The binder covers a strand and the following loop near the N-terminus of 2-iminobutanoate/2-iminopropanoate deaminase, along with the end of a nearby helix. This surface offers an arginine, exposed backbone and a nonpolar proline–leucine patch.

Target sequence: MSPKRIISTPLAPQPIGPYSQAVQVGNTVYLSGQIGMNVRTNEMVTGPIRDEAQQAFTNMKAVVEASGAKMSDVVKVNIFIRNFNDFPAINDVMKEFFQSPFPARSTVGVAELPKNARVEIESIVVIE

The starting design, a helical minibinder of 75 residues: DFAEEMKRLFKERVKGLSPLEKRLAKPYIDAEELYETLDENFIKLFENFAKIDPQAARVYNIFIELYREVKAENQ

Here is the predicted structure of the unmutated complex.
Amino acid sequence: MSPKRIISTPLAPQPIGPYSQAVQVGNTVYLSGQIGMNVRTNEMVTGPIRDEAQQAFTNMKAVVEASGAKMSDVVKVNIFIRNFNDFPAINDVMKEFFQSPFPARSTVGVAELPKNARVEIESIVVIE
Amino acid sequence: DFAEEMKRLFKERVKGLSPLEKRLAKPYIDAEELYETLDENFIKLFENFAKIDPQAARVYNIFIELYREVKAENQ
């Protein structure tokens, strides 16, 4: 059994429950979902959805980098949104964090997210 | 000033580390606002993380040691 590596960074919101920001087993890193919470204030980013999404992706990037990986090592992204009217804006923000070849992706509508977030993103990284 | 000295020294101290450790250090070189708001609470997070993640521990301990050295130097 490959040992678990627990990944933590002060550059993303600290866990407030029984979870880690990411866990690595072998070459695969499983990241917890990230919402648009400002890491310094622990408050949700308000205003346009693109600002909230940008913070969520920034938080995810911080955890990816804390694993020793790069954004190009992200192989899967799951996006959870409360309203699909936000999808075009969230999609534009994602383009700011990734470049071709893009990761695999699922986008799913949900009833609620923590802290009344409009978007939550989680990812899987493979480090080679 | 404190922020500039911390950033400069950390960047220099990590140059000799492994490729993985240098990648783990890079966010703290690039995070300009970190150095402007750095305090003891932040250092406590690094202390905890060094215990949790052995692969990153050397990077975090270097940062902690520099914080203490530069803070003492500027008193």

All structures and outcomes here are computed, and none is confirmed by experiment. Each mutant is made from and compared with the incumbent, the best design so far. Changed residues always belong to the binder.

## Mutant 1

Asn41, in helix 4, has no steady contact with the target. Does Asn41→Ser matter?

Prediction: Computed binding is about the same, and the incumbent stays. Serine also makes no lasting contact, which probably explains the tie.

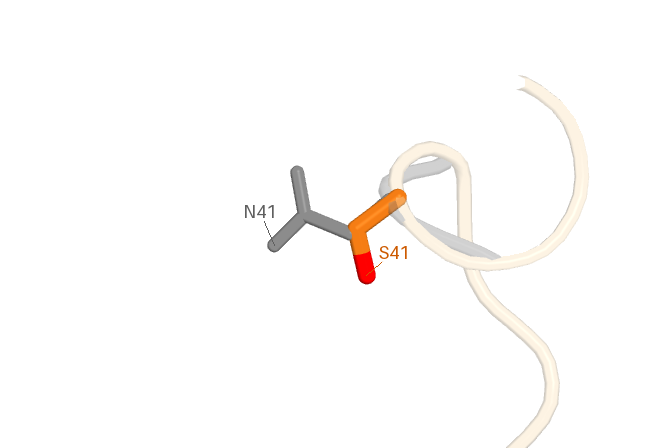
Asn41→Ser, with the old side chain gray and the new one orange; target residues, blue elsewhere, are too distant to appear. Only one of the repeated predictions is pictured each time, with dashes for its possible hydrogen bonds; the text goes by what most predictions agree on, which may be fewer bonds.

## Mutant 2

Gln55, in helix 5, rests against target Arg5. What follows from Gln55→Ile?

Prediction: The two designs are roughly level, so glutamine stays. Isoleucine also lies against Arg5, suggesting that this contact does not need an amide.

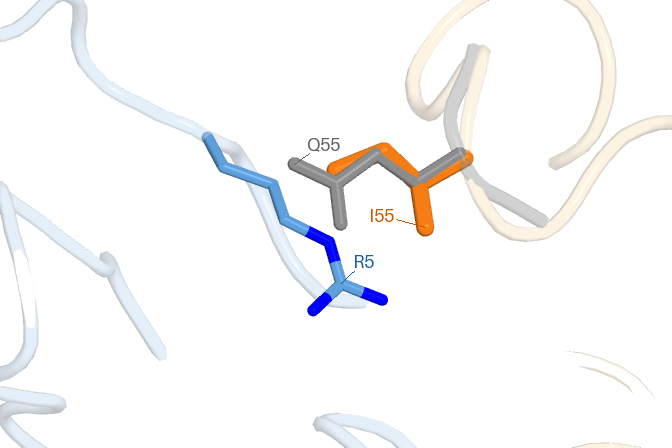
Gln55→Ile beside target Arg5.

## Mutant 3

Leu24 in helix 2 touches target Ser67 and Gly68. In the binder's loops, Ala31 meets target Leu11, and Asp53 forms a salt bridge with target Arg5. How do Leu24→Ile, Ala31→Leu and Asp53→Pro fare together?

Prediction: The mutant comes out far behind, with no reliable placement on the target. Proline cannot keep the salt bridge, but any of the three changes could be responsible.

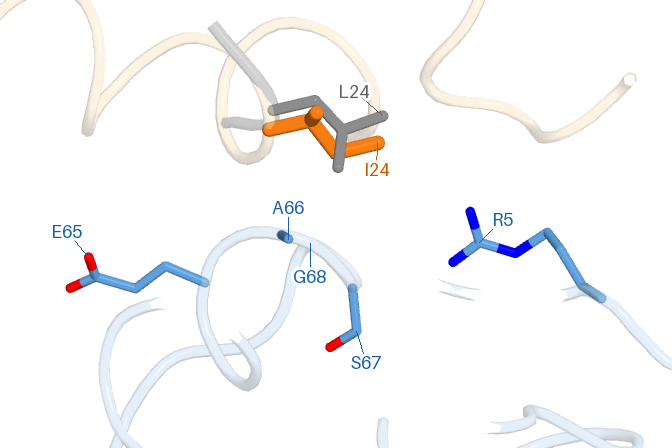
Leu24→Ile near target Arg5 and Glu65 through Gly68.

## Mutant 4

Leu45, in helix 4, lies against target Gln14. What happens with its isomer, Leu45→Ile?

Prediction: Computed binding goes down sharply, and no dependable complex emerges. Isoleucine branches next to the backbone, which may suit this helical position poorly.

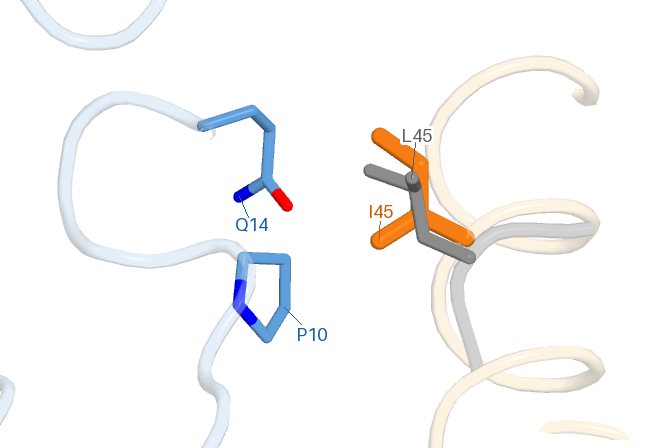
Leu45→Ile with target Pro10 and Gln14.

## Mutant 5

Leu45 meets target Gln14, its helix neighbour Phe49 covers target Ser8, Thr9 and Pro10, and Tyr60 in helix 5 hydrogen-bonds to the Ser8 backbone. What do Leu45→Gln, Phe49→Ser and Tyr60→Phe do?

Prediction: This is a far better predicted binder, and it becomes the incumbent. Gln45 touches Pro10 and Gln14, Ser49 hydrogen-bonds to Ser8, and Phe60 rests on Pro10. Binder Asp53 gains contact with target Ile6 and Ile7 and now bonds to the Ser8 backbone. Less bulk may let the strand settle closer, though no single change can take the credit.

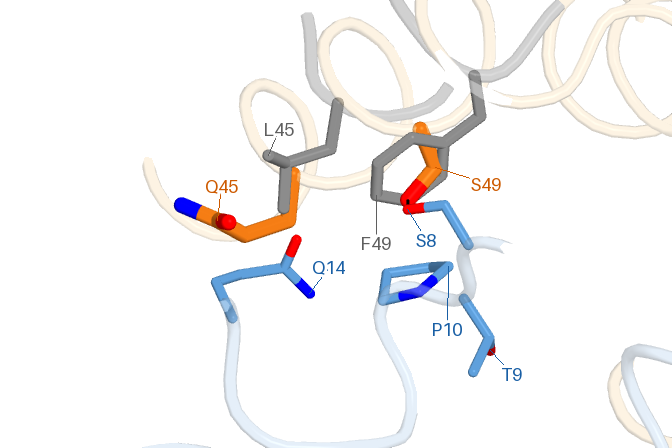
Phe49→Ser and Leu45→Gln with target Ser8, Thr9, Pro10 and Gln14.

## Mutant 6

Asp53 now pairs with target Arg5 and runs along Ile6, Ile7 and Ser8. What is the effect of Asp53→Ser?

Prediction: The effect is strongly negative. Serine hydrogen-bonds to the Ile6 backbone and touches Ser8, apparently too little to replace the salt bridge and the Ser8 backbone bond.

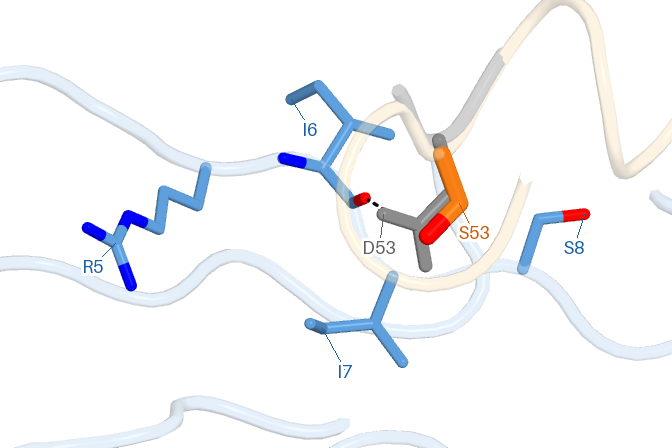
Asp53→Ser along target Arg5 through Ser8.

## Mutant 7

Leu24 grazes the target around Ala66, Pro27 in helix 2 brushes target Leu11 and Glu65, and Asp53 pairs with target Arg5. Where do Leu24→Gln, Pro27→Arg and Asp53→Leu lead?

Prediction: By the model, the mutant is much less likely to bind, and its position is uncertain. Losing aspartate is a plausible cause, though not isolated here.

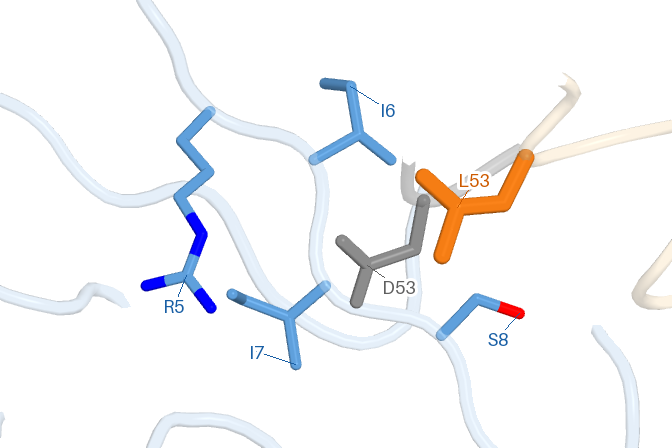
Asp53→Leu with target Arg5 through Ser8.

## Mutant 8

Along helix 4, Gln45 touches target Pro10 and Gln14, Phe46 also meets Pro10, and Ser49 bonds to target Ser8. What about Gln45→Ser, Phe46→Lys and Ser49→Asn?

Prediction: Computed binding falls steeply, leaving no trustworthy arrangement to inspect. A charge in place of the ring beside Pro10 may be costly, as may the other changes.

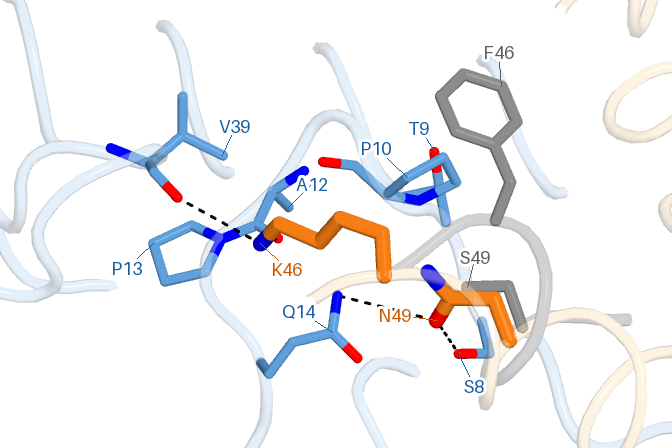
Ser49→Asn and Phe46→Lys by the target loop, including Ser8, Pro10 and Gln14.

## Mutant 9

Ser49 bonds to target Ser8, while Asp53 and Gln55 both meet target Arg5. How does the interface respond to Ser49→Asn, Asp53→Leu and Gln55→Trp?

Prediction: The result is a much poorer predicted binder that cannot be placed with confidence. The salt bridge is again impossible, but its share of the loss is unknown.

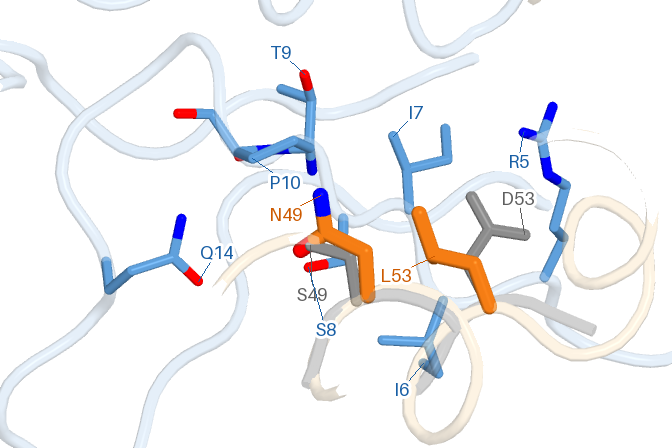
Asp53→Leu and Ser49→Asn, laid onto the incumbent's pose, with target Arg5 through Pro10 and Gln14.

## Mutant 10

Phe42, in helix 4, sits against target Pro10. What does the smaller side chain of Phe42→Leu bring?

Prediction: The mutant comes out ahead and is the new incumbent. Leucine only skims target Pro10 and Arg40, but binder Gln45 gains a hydrogen bond to Arg40, and binder Ala31 meets target Leu11. The benefit may be indirect, with the ring's removal letting other residues settle.

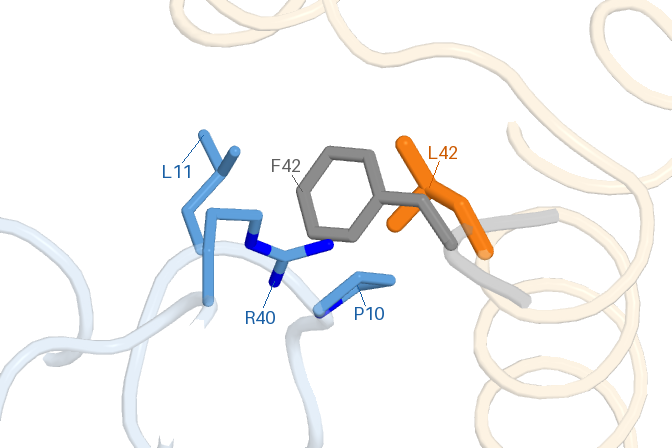
Phe42→Leu among target Pro10, Leu11 and Arg40.

## Mutant 11

In helix 4, Leu42 skims target Pro10 and Arg40, Phe46 rests on Pro10, and Ile52 lies on target Ile6 and Ser8. What comes of Leu42→Trp, Phe46→Val and Ile52→Asn?

Prediction: There is a large negative effect. Trp42 contacts Pro10 and Arg40, and Val46 keeps Pro10, but Asn52 hardly reaches its partners. Binder Pro27, Ala31 and Gln45 also lose contacts. Reduced nonpolar bulk at 46 and 52 may be responsible.

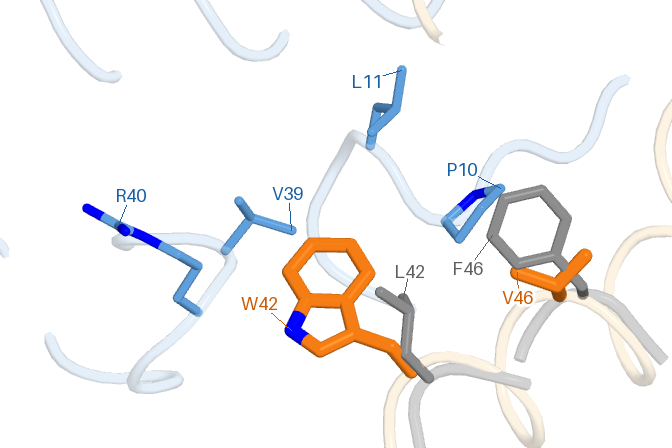
Leu42→Trp and Phe46→Val with target Pro10, Leu11, Val39 and Arg40.

## Mutant 12

Ser49 hydrogen-bonds to target Ser8 and touches Pro10. What does the extra methyl of Ser49→Thr do?

Prediction: Computed binding goes down. Threonine keeps those contacts, but the binder loses others, including Tyr28 with target Pro10 and the Gln45 bond to target Arg40. The methyl may nudge the binder out of position.

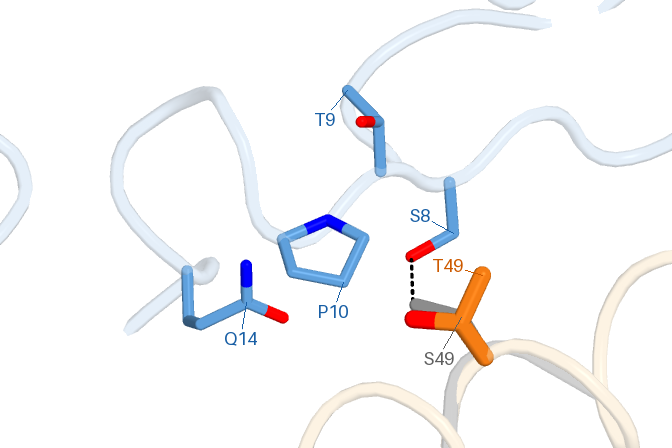
Ser49→Thr with target Ser8, Thr9, Pro10 and Gln14.

## Mutant 13

Tyr28, in helix 2, hydrogen-bonds to target Thr9 and covers Pro10 and Leu11. Ser49 bonds to target Ser8, and Asp53 pairs with target Arg5. How do Tyr28→Leu, Ser49→Tyr and Asp53→Met compare?

Prediction: They leave the mutant far behind. Tyr49 bonds to target Gln14 and the Thr9 backbone, but Leu28 keeps only the packing, and Met53 touches target Ile7 and Ser8 with no salt bridge. The new bonds apparently cannot make up for those lost.

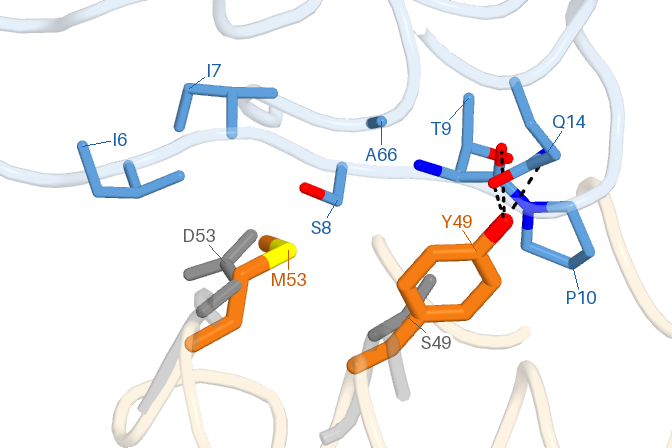
Ser49→Tyr and Asp53→Met with target Ile6 through Pro10, Gln14 and Ala66.

## Mutant 14

Phe60 rests on target Pro10. What if Phe60→Arg puts a charge there?

Prediction: Binding becomes far less likely, by the model. Arginine bonds to the target's Ser8 backbone but leaves Pro10, and binder Tyr28 loses its Thr9 bond and Pro10 contact. A nonpolar ring probably helps organize this patch.

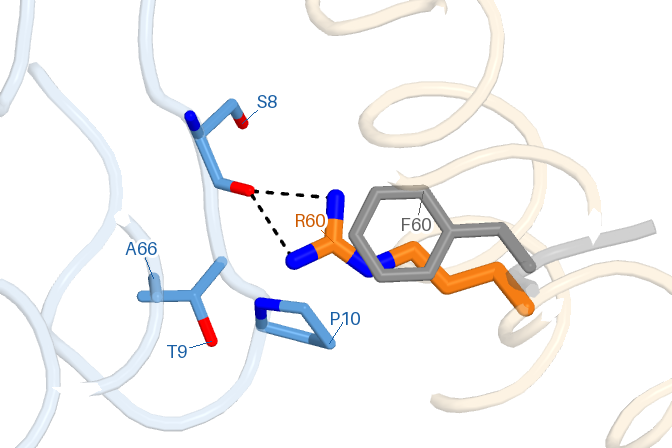
Phe60→Arg with target Ser8, Thr9, Pro10 and Ala66.

## Mutant 15

Leu42 grazes target Pro10 and Arg40, Gln45 contacts both as well as Gln14, and Ile52 meets target Ile6 and Ser8. What results from Leu42→Trp, Gln45→Leu and Ile52→Phe?

Prediction: Computed binding holds about steady, and the incumbent remains. Trp42 lies on target Leu11 and Arg40, Leu45 keeps Pro10 and Gln14 without the Arg40 hydrogen bond, and Phe52 makes only glancing contact. New polar links, including binder Asp39 to target Arg40 and binder Asn48 to target Gln14, may offset the losses.

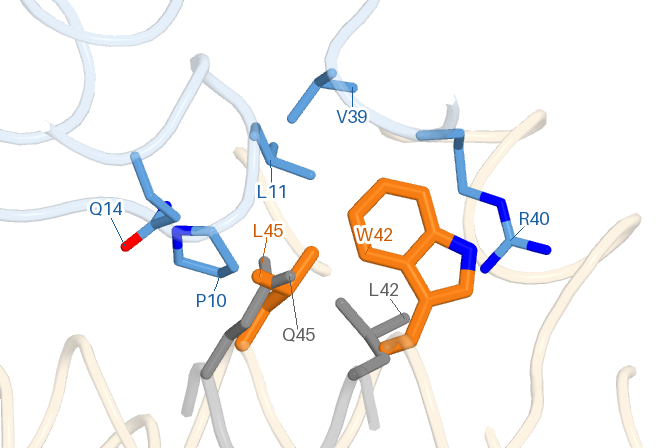
Gln45→Leu and Leu42→Trp with target Pro10, Leu11, Gln14, Val39 and Arg40.

## Mutant 16

Pro27 now lies against target Glu65. Which way does Pro27→Lys move the design?

Prediction: It comes out far behind, although lysine keeps the contact and adds a salt bridge to Glu65. The contacts do not explain this; perhaps proline matters to the shape of helix 2.

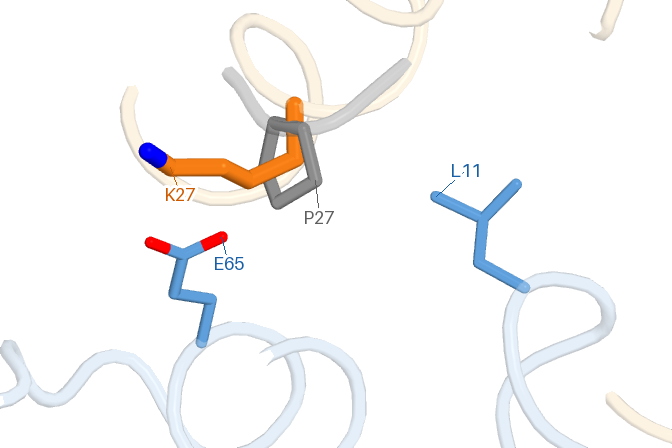
Pro27→Lys near target Leu11 and Glu65.

## Mutant 17

Gln55 touches the positively charged target Arg5. How does Gln55→Asp fare?

Prediction: The mutant is a poorer predicted binder despite a new salt bridge with Arg5. The contacts offer no cause, though aspartate is a weak helix former and might repel binder Asp53.

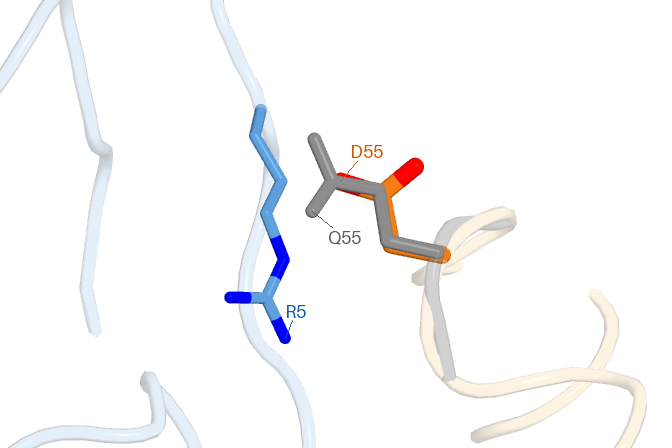
Gln55→Asp beside target Arg5.

## Mutant 18

Asp53 pairs with target Arg5, touches Ile6 and Ile7, and bonds to the Ser8 backbone. What does the similarly shaped but neutral Asp53→Asn do?

Prediction: Computed binding drops a long way. Asparagine keeps only the backbone bond, and although binder Gln55 now hydrogen-bonds to Arg5, binder Gln45 loses its bond to target Arg40. The negative charge itself appears to matter.

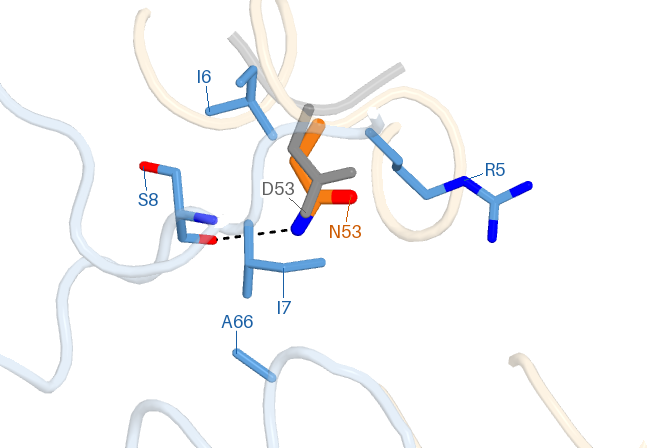
Asp53→Asn with target Arg5 through Ser8 and Ala66.

## Mutant 19

And if the same aspartate, spanning target Arg5 to Ser8, is trimmed by Asp53→Ala?

Prediction: The effect is negative, though milder than with asparagine. Alanine touches only Ser8, again suggesting a cost for losing the salt bridge. The contacts do not show why the penalty is smaller.

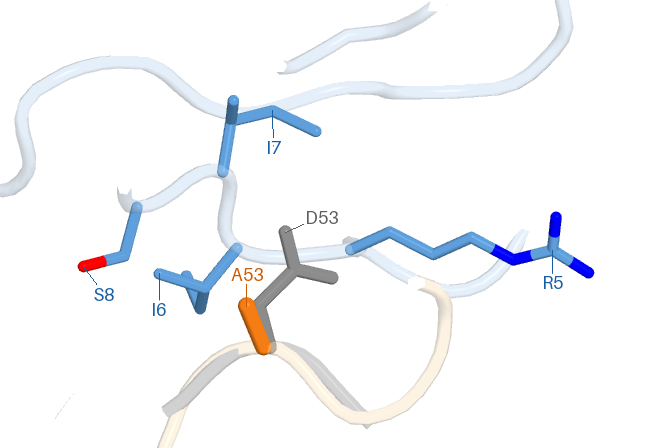
Asp53→Ala with target Arg5 through Ser8.

## What the target wants

The best design is mutant 10, a far better predicted binder than the start, with a confidently modelled interface. It carries Phe42→Leu, Leu45→Gln, Phe49→Ser and Tyr60→Phe.

Final sequence: DFAEEMKRLFKERVKGLSPLEKRLAKPYIDAEELYETLDENLIKQFENSAKIDPQAARVFNIFIELYREVKAENQ

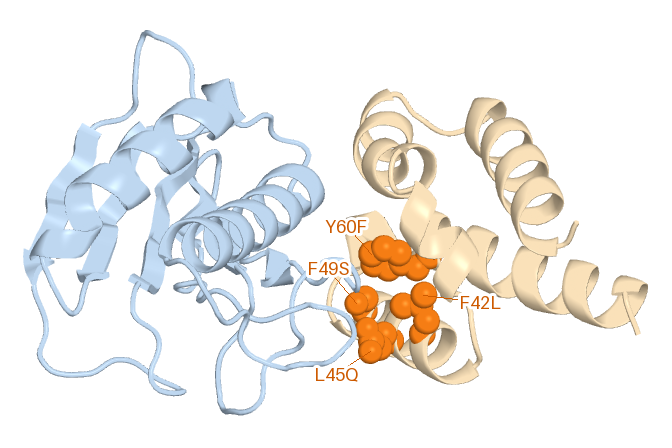
The final complex, with the target pale blue, the binder pale orange and the side chains that differ from the start as orange spheres.

Along target Arg5 to Ser8, the predictions favor aspartate at binder position 53, which supplies both a salt bridge and a backbone hydrogen bond. They also favor a small hydrogen-bonding serine at 49, with Ile52 and Gln55 packing nearby.

Around target Pro10 and Leu11, the favored design uses the rings of binder Tyr28, Phe46 and Phe60, though only the last is tested alone. Leucine is preferred to phenylalanine at 42, and glutamine at 45 reaches target Gln14 and Arg40, although leucine there can tie in combination with other changes.

The predictions argue against replacing binder Asp53, branching next to the backbone at 45 or 49, arginine at 60, lysine at 27 and aspartate at 55. Those last two each add a salt bridge and still lower computed binding, so a nearby opposite charge is not reason enough to make a change.